# Reshaping a minibinder against a DUF4840 protein

The target was a DUF4840 domain-containing protein from *Phocaeicola sartorii*. Its binding site was a surface of strands and neighbouring loops, with hydrophobic, aromatic and positively charged side chains.

Target sequence: MKSYIGRMMLICLFSIVWGGCSKEDDFELPSFAQAVGKYEGNYVAYKNGDVINEGEAAVTADLTSEEARPIALQSFGLCVETQIIDFNLNCRINQDENGYSWREEKVATIPGVIGFYEYKSVISGKLDGRTLSFVWNRIISNANSSSAVRVVFNGKKVEHEYTLSGLFISY

The starting minibinder, 75 residues long: MARDLSREEKLRILVRNVAAYFREQGRSPGAGFSEAEFENPEDITPEEMVRILAYAFDLDDRSSARELLEFALDD

Structure prediction before any mutation:
């Protein structure tokens, strides 16, 4: 009886006064460390709005040593037309109410036979420790021609490594 | 005029244009590729040009570089 009252009063006072302070809950894990793992799922690839491929793929999320880009994402099994494509990105991570998001953009101006092509690639996605999704948009264009590729992936975290059925390697 | 050129001739022009692009900017096209390779465009294969485009312009994948090459060769 005496220990209840003393401890409850002390805990309440410390909770109010030290509310932003260190109970060690604030230092247990970086919040994005729970997103680390392998995510298996499906993708659809579009070219100029038409589905050109779909299948199974995976993405792994790992911690990096870079504070600015703390999560490394590496894909396995993405295919556009006849070429297997895999990315490896260190991502700038933003936190919201529902988990983590990222967006990485690349632009380039590339010589052609006549004039120049403009290249733009944007990969954006979300992860929450249970699921990972992304949309990749890429456009190549000049005055006469354009090509728009879109890849949409949705995956769920797995507890062990899994070799994807139908993984496709062209070389 | 450009539509009368063969794909091989367009490839040679593209290699020279890419080499000139880096020269004008004072940049190297990257490891494993030399300015001498750009001076001999007849020796550059389409597959080598895909690697050059992907590497030199830091494209996300070779599929993008391959499509860009095909656009250039169809111009």
């Amino acid at each position: 009886m005496k220990s209840y009252i003393g401890r409850m009063m002390l805990i309440c006072l410390f909770s109010i006064v030290w509310g932003g302070c260190s109970k060690e809950d604030d230092f247990e894990l970086p919040s994005f460390a729970q997103a680390v793992g392998k995510y298996e799922g499906n993708y659809v690839a579009y070219k100029n709005g038409d589905v050109i491929n779909e299948g199974e793929a995976a993405v792994t999320a790992d911690l990096t040593s870079e504070e600015a880009r703390p999560i490394a994402l590496q894909s396995f099994g993405l295919c556009v037309e006849t070429q297997i494509i895999d990315f490896n990105l260190n991502c700038r991570i933003n936190q919201d109410e529902n988990g983590y998001s990222w967006r990485e953009e690349k632009v380039a101006t590339i010589p052609g036979v006549i004039g120049f092509y403009e290249y733009k690639s944007v990969i954006s996605g979300k992860l929450d420790g249970r699921t990972l999704s992304f949309v990749w948009n890429r456009i190549i264009s000049n005055a006469n021609s354009s090509s728009a590729v879109r890849v949409v992936f949705n995956g769920k975290k797995v507890e062990h490594e899994y070799t994807l059925s139908g993984l496709f390697i062209s070389y | 005029m450009a539509r009368d050129l063969s794909r091989e001739e367009k490839l040679r022009i593209l290699v020279r244009n890419v080499a000139a692009y880096f020269r004008e900017q004072g940049r190297s096209p990257g490891a494993g590729f030399s300015e001498a390779e750009f001076e001999n465009p007849e020796d550059i294969t389409p597959e080598e040009m895909v690697r050059i485009l992907a590497y030199a312009f830091d494209l996300d994948d070779r599929s993008s570089a391959r499509e860009l090459l095909e656009f250039a060769l169809d111009d």

The structures and effects on binding all came from a structure prediction model, so they are presumably sensible estimates, but none was measured. Each mutant was made from, and compared with, the working design, the best one up to that point. Swaps always name binder residues.

## Helix 3 and the following loop

The first mutant was F57L/S63A. Binder Phe57 had rested against the target's Ile110 and Pro111, and Ser63 against its Ile85. The model judged the mutant less likely to bind. Ala63 kept its partner, while Leu57 exchanged target Pro111 for Ala108, and binder Asp60 lost hydrogen bonds. A smaller residue at 57 may have unsettled the adjoining loop.

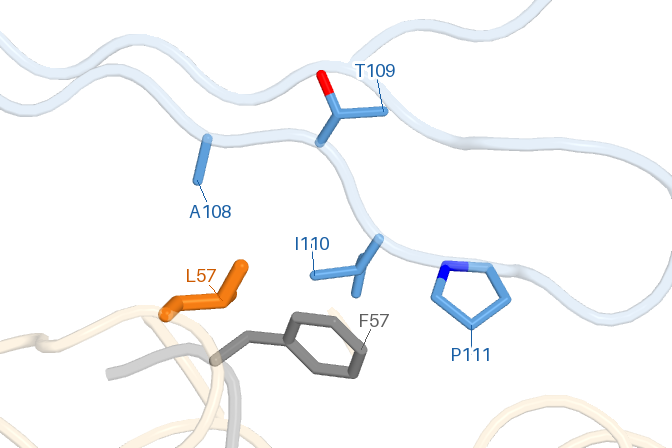
F57L beside target Ala108, Ile110 and Pro111, with the old side chain gray, the new one orange and target residues blue. Only one of the repeated predictions is pictured each time, with dashes for its possible hydrogen bonds; the text counts only contacts that most of the models share.

F57I/D61Q replaced the same phenylalanine along with Asp61, which had touched target Ile85 and Trp136. Predicted binding became less likely. Gln61 lay against target Phe87 and Trp136, Ile57 missed Pro111, and binder Asp60 lost its salt bridge to target Lys106. Isoleucine perhaps lacked the ring's reach too.

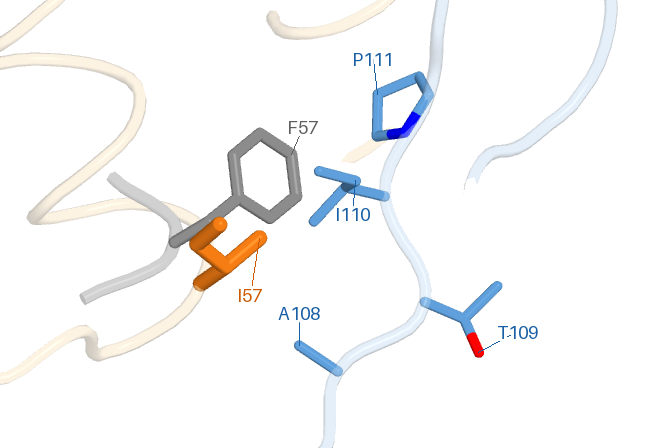
F57I with target Ala108, Ile110 and Pro111.

## Helices 1 and 4

In Y21V/E67D, the original Tyr21 had hydrogen-bonded to the target's Thr109 backbone and touched Pro111 and Phe116. Binder Glu67 had formed salt bridges with target Lys47 and Arg138 and a hydrogen bond with Ser147. This mutant was less likely to bind, by the model. Val21 retained only Pro111, while Asp67 kept the bridges but lost Ser147 and approached the target's like-charged Glu81. Either swap could have been responsible.

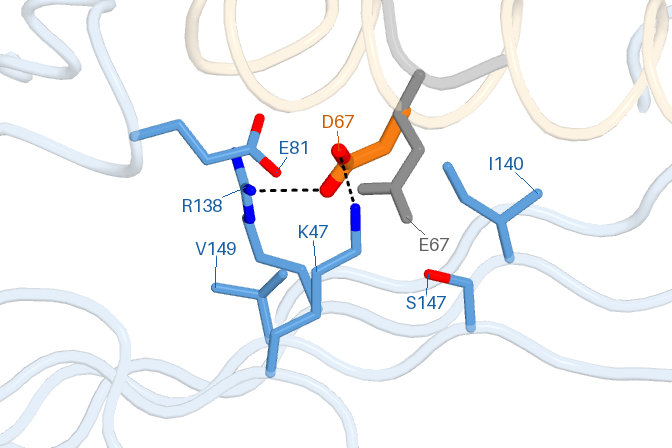
E67D among target Lys47, Glu81, Arg138 and Ser147.

E67L/A72K made that glutamate hydrophobic and put a charge at Ala72, which had only grazed target Gly112, Val113 and Tyr117. The modelled chance of binding fell sharply. The binder could not be placed reliably, so blaming the missing salt bridges remained a guess.

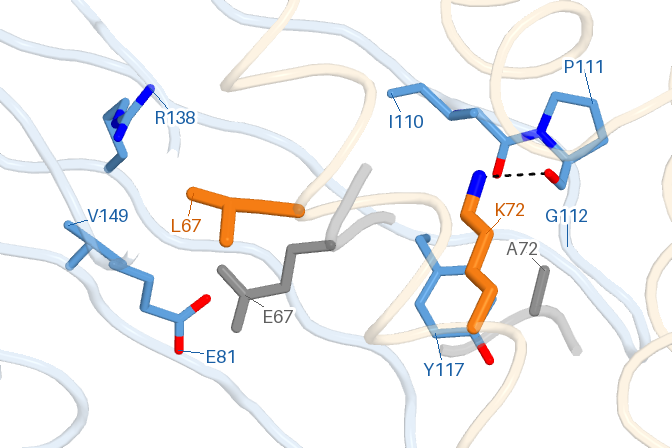
E67L/A72K with target Glu81, Gly112, Tyr117 and Arg138.

L14V/E67K shortened Leu14, which had leaned on target Gly112, and reversed the charge facing target Lys47 and Arg138. The model rated it far less likely to bind. Val14 touched target Gly112 and Val113, while Lys67 paired with target Glu81 but sat near Lys47. Repulsion plausibly outweighed the new salt bridge.

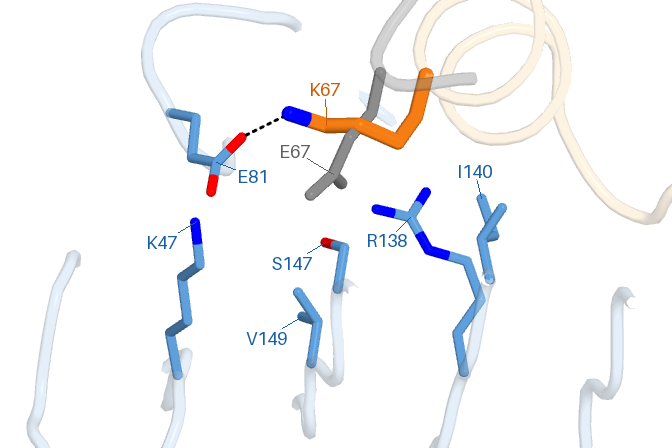
E67K near target Lys47, Glu81 and Arg138.

E67K/L68R combined that reversal with a swap at Leu68, previously nestled against target Ile110 and Ile140. Binding was far less likely in the prediction, and no dependable arrangement emerged. The added positive charges probably suited this basic and hydrophobic patch poorly.

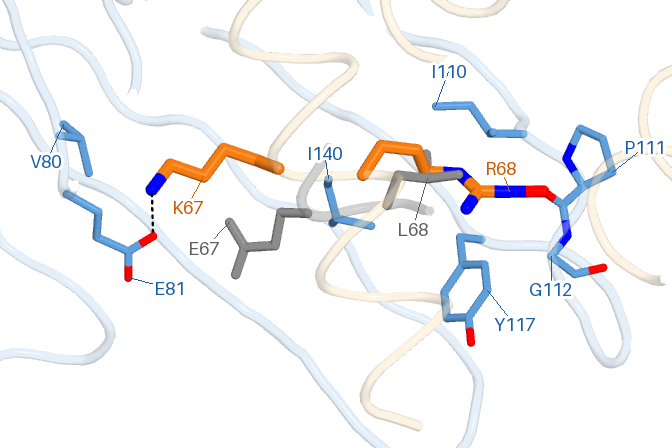
E67K/L68R with target Glu81, Ile110, Tyr117 and Ile140.

A2V/L14A enlarged Ala2, which had brushed target Ile114, and trimmed the leucine on target Gly112. By the model, the pair made binding less likely. Val2 reached target Val113 and Ile114, but Ala14 scarcely met the surface. The gain near the terminus apparently did not repay that loss.

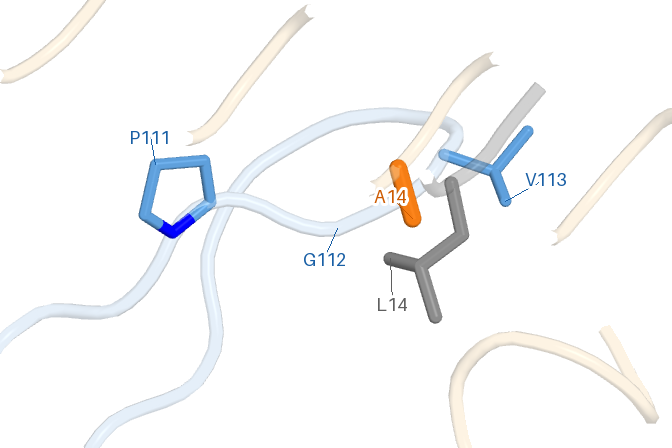
L14A opposite target Pro111, Gly112 and Val113.

## Around target Ile110 and Tyr119

F57V/S64Q changed the ring on target Ile110 and Pro111, plus Ser64, which had touched target Tyr119 and hydrogen-bonded to Arg138. The mutant came out of the model less likely to bind. Gln64 hydrogen-bonded to Tyr119 and Val57 to the target's Lys106 backbone. However, position 57 again lost Pro111 and binder Asp60 its salt bridge, which may have mattered more.

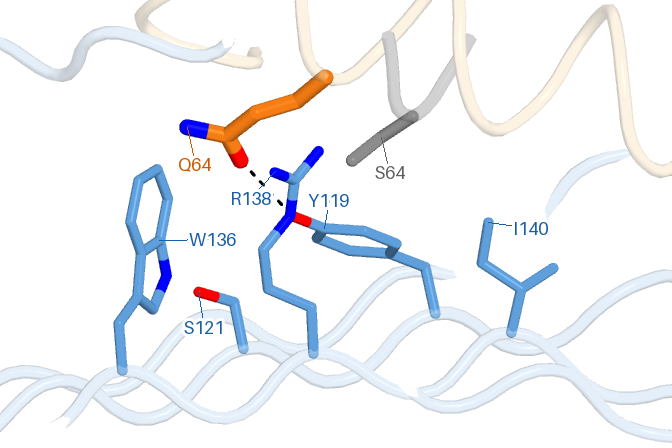
S64Q beside target Tyr119, Trp136 and Arg138.

F57L/E67D revisited that ring and the glutamate bridging target Lys47 and Arg138. The computed likelihood of binding dropped. Of these target partners, Leu57 kept only Ile110 and Asp67 only Arg138. As in every Phe57 mutant, binder Leu59 left Ile110, suggesting that the ring helped position the loop.

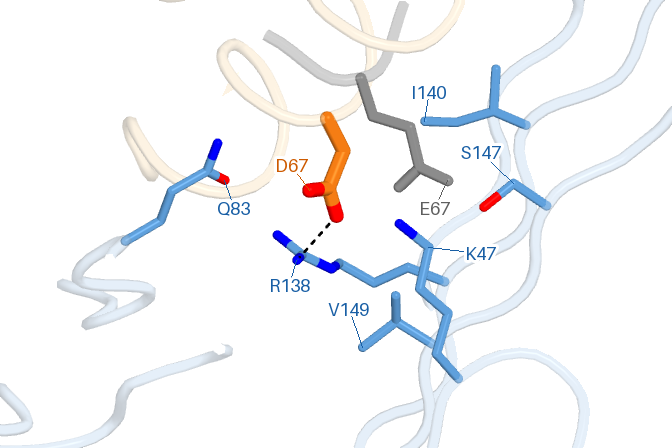
E67D with target Lys47, Arg138 and Ser147.

Y21D/L68R put charges in place of the tyrosine on target Thr109, Pro111 and Phe116 and the leucine on target Ile110 and Ile140. The model found binding far less likely. The binder shifted: Asp21 held only Pro111, Arg68 met target Tyr117, Tyr119 and Ile140, and binder Asp58 let go of target Lys106. Burying charges against hydrophobic surface was probably costly.

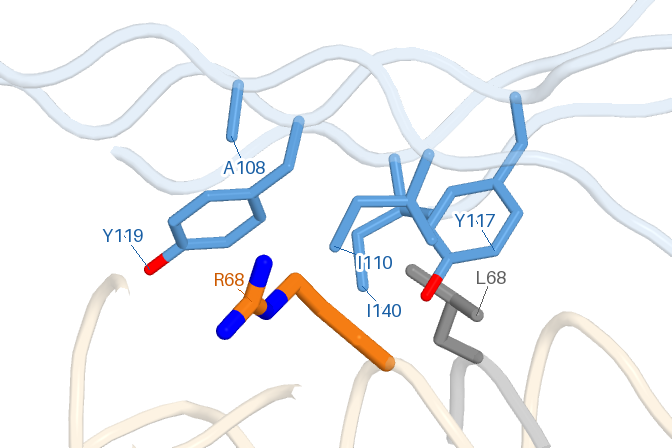
L68R among target Ile110, Tyr117, Tyr119 and Ile140.

## The edges of the interface

K10D/A54V reversed the charge of Lys10, which had touched target Val113, and enlarged Ala54, which had no consistent target contact. This mutant was more likely to bind, by the model, and became the working design. Asp10 still touched Val113, and Val54 still lacked a steady partner. Elsewhere, binder Asp61 gained a salt bridge to target Arg138, and Asp75 a hydrogen bond to target Asn142. The swapped residues' own contacts did not explain the gain.

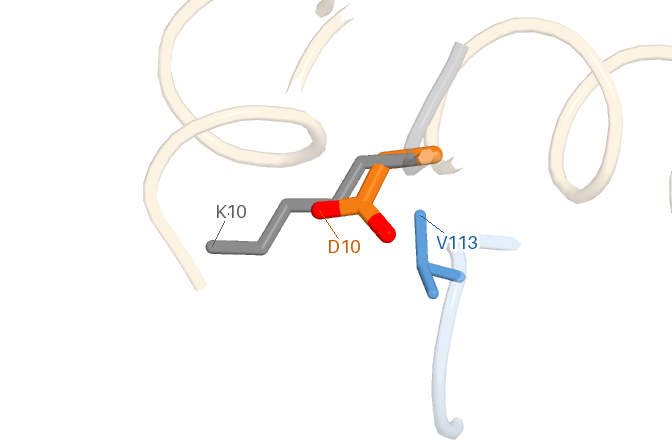
K10D next to target Val113.

D58E/R66F altered Asp58, salt-bridged to target Lys106, and Arg66, hydrogen-bonded to target Gln83. The prediction made it less likely to bind than the new working design. Glu58 kept the bridge, but Phe66 merely rested on Gln83, and binder Asp60 lost its own bridge to Lys106. Thinning this polar network may have been the cost.

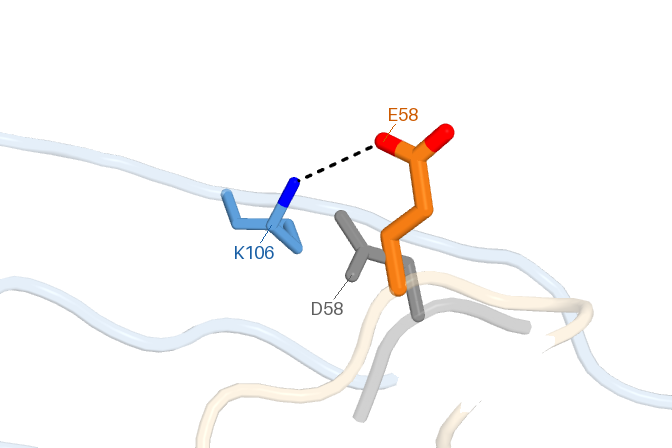
D58E beside target Lys106.

## Around target Tyr117 and Arg138

E67D/L68A shortened adjacent side chains. Glu67 by then had contacts with target Lys47, Ile140 and Ser147, and Leu68 with target Ile110 and Ile140. The model considered binding more likely, so both swaps were carried forward. Asp67 paired with target Arg138, Ala68 met target Tyr117, and binder Phe71 extended onto target Ser141 and Asn142. Smaller residues perhaps let helix 4 settle differently. E67D had fared worse with other partners, but neither swap was tested alone.

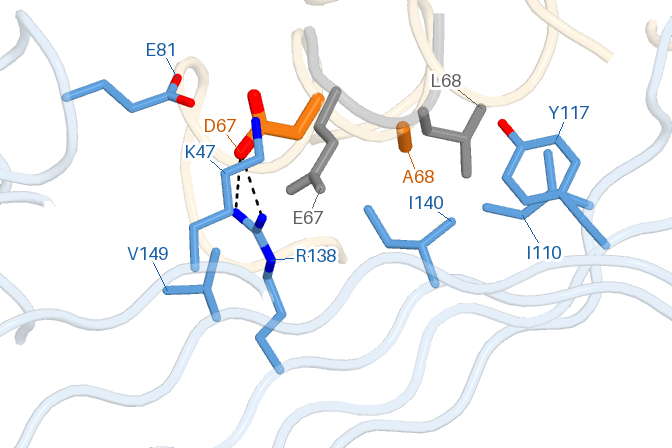
E67D/L68A with target Lys47, Ile110, Tyr117, Arg138 and Ile140.

L14H/S64A replaced the leucine on target Gly112 and the serine contacting target Tyr119 and Arg138. The predicted chance of binding rose, making this the working design. His14 kept Gly112 and hydrogen-bonded to the target's Pro111 backbone and Tyr117. Ala64 retained Tyr119, while binder Asp67 switched to target Lys47 and Asp61 regained target Arg138. Histidine's ability both to pack and to hydrogen-bond plausibly helped, though alanine may have contributed.

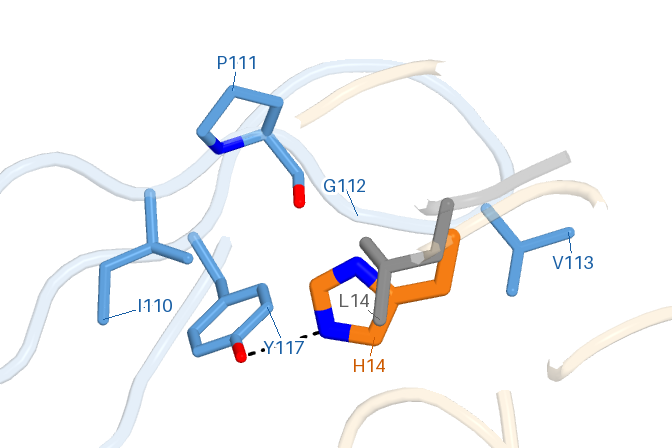
L14H beside target Pro111, Gly112 and Tyr117.

L59E/A64R introduced charges at Leu59, which had touched target Ile110 and Tyr119, and Ala64, also on Tyr119. By the model, the result was far less likely to bind. With no trustworthy placement, contacts offered no explanation, though buried charge or crowding was plausible.

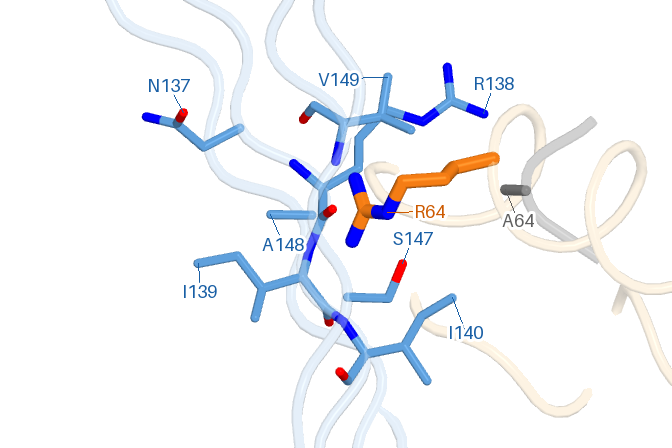
A64R laid onto the earlier design's pose, near target Arg138, Ile140 and Ser147.

## What this target wants from a binder

The best design carried K10D/L14H/A54V/S64A/E67D/L68A. The model placed it confidently and rated it far more likely to bind than the start.

Final sequence: MARDLSREEDLRIHVRNVAAYFREQGRSPGAGFSEAEFENPEDITPEEMVRILVYAFDLDDRSAARDALEFALDD

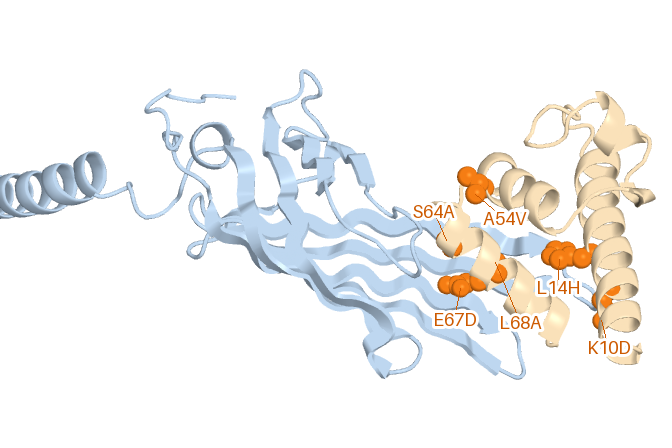
The whole final complex, with the target pale blue, the binder pale orange and side chains differing from the start as orange spheres.

The predictions favored covering the target's Ile110 to Val113 stretch with aromatic Tyr21 and Phe57, hydrophobic Leu59, and hydrogen bonds from His14 and Asn17. They also favored acidic binder residues at 58, 60, 61 and 67, facing target Lys106, Arg138 and Lys47. On helix 4, the preferred design had alanines at 64 and 68 against target Tyr119 and Tyr117, with binder Phe71 spread over the neighbouring strands.

The model disfavored mutants that removed the rings at binder positions 21 or 57, put lysine or leucine at 67, or placed charges at 59, 64 or 68. Because every swap came with a partner, these preferences were inferred from combinations.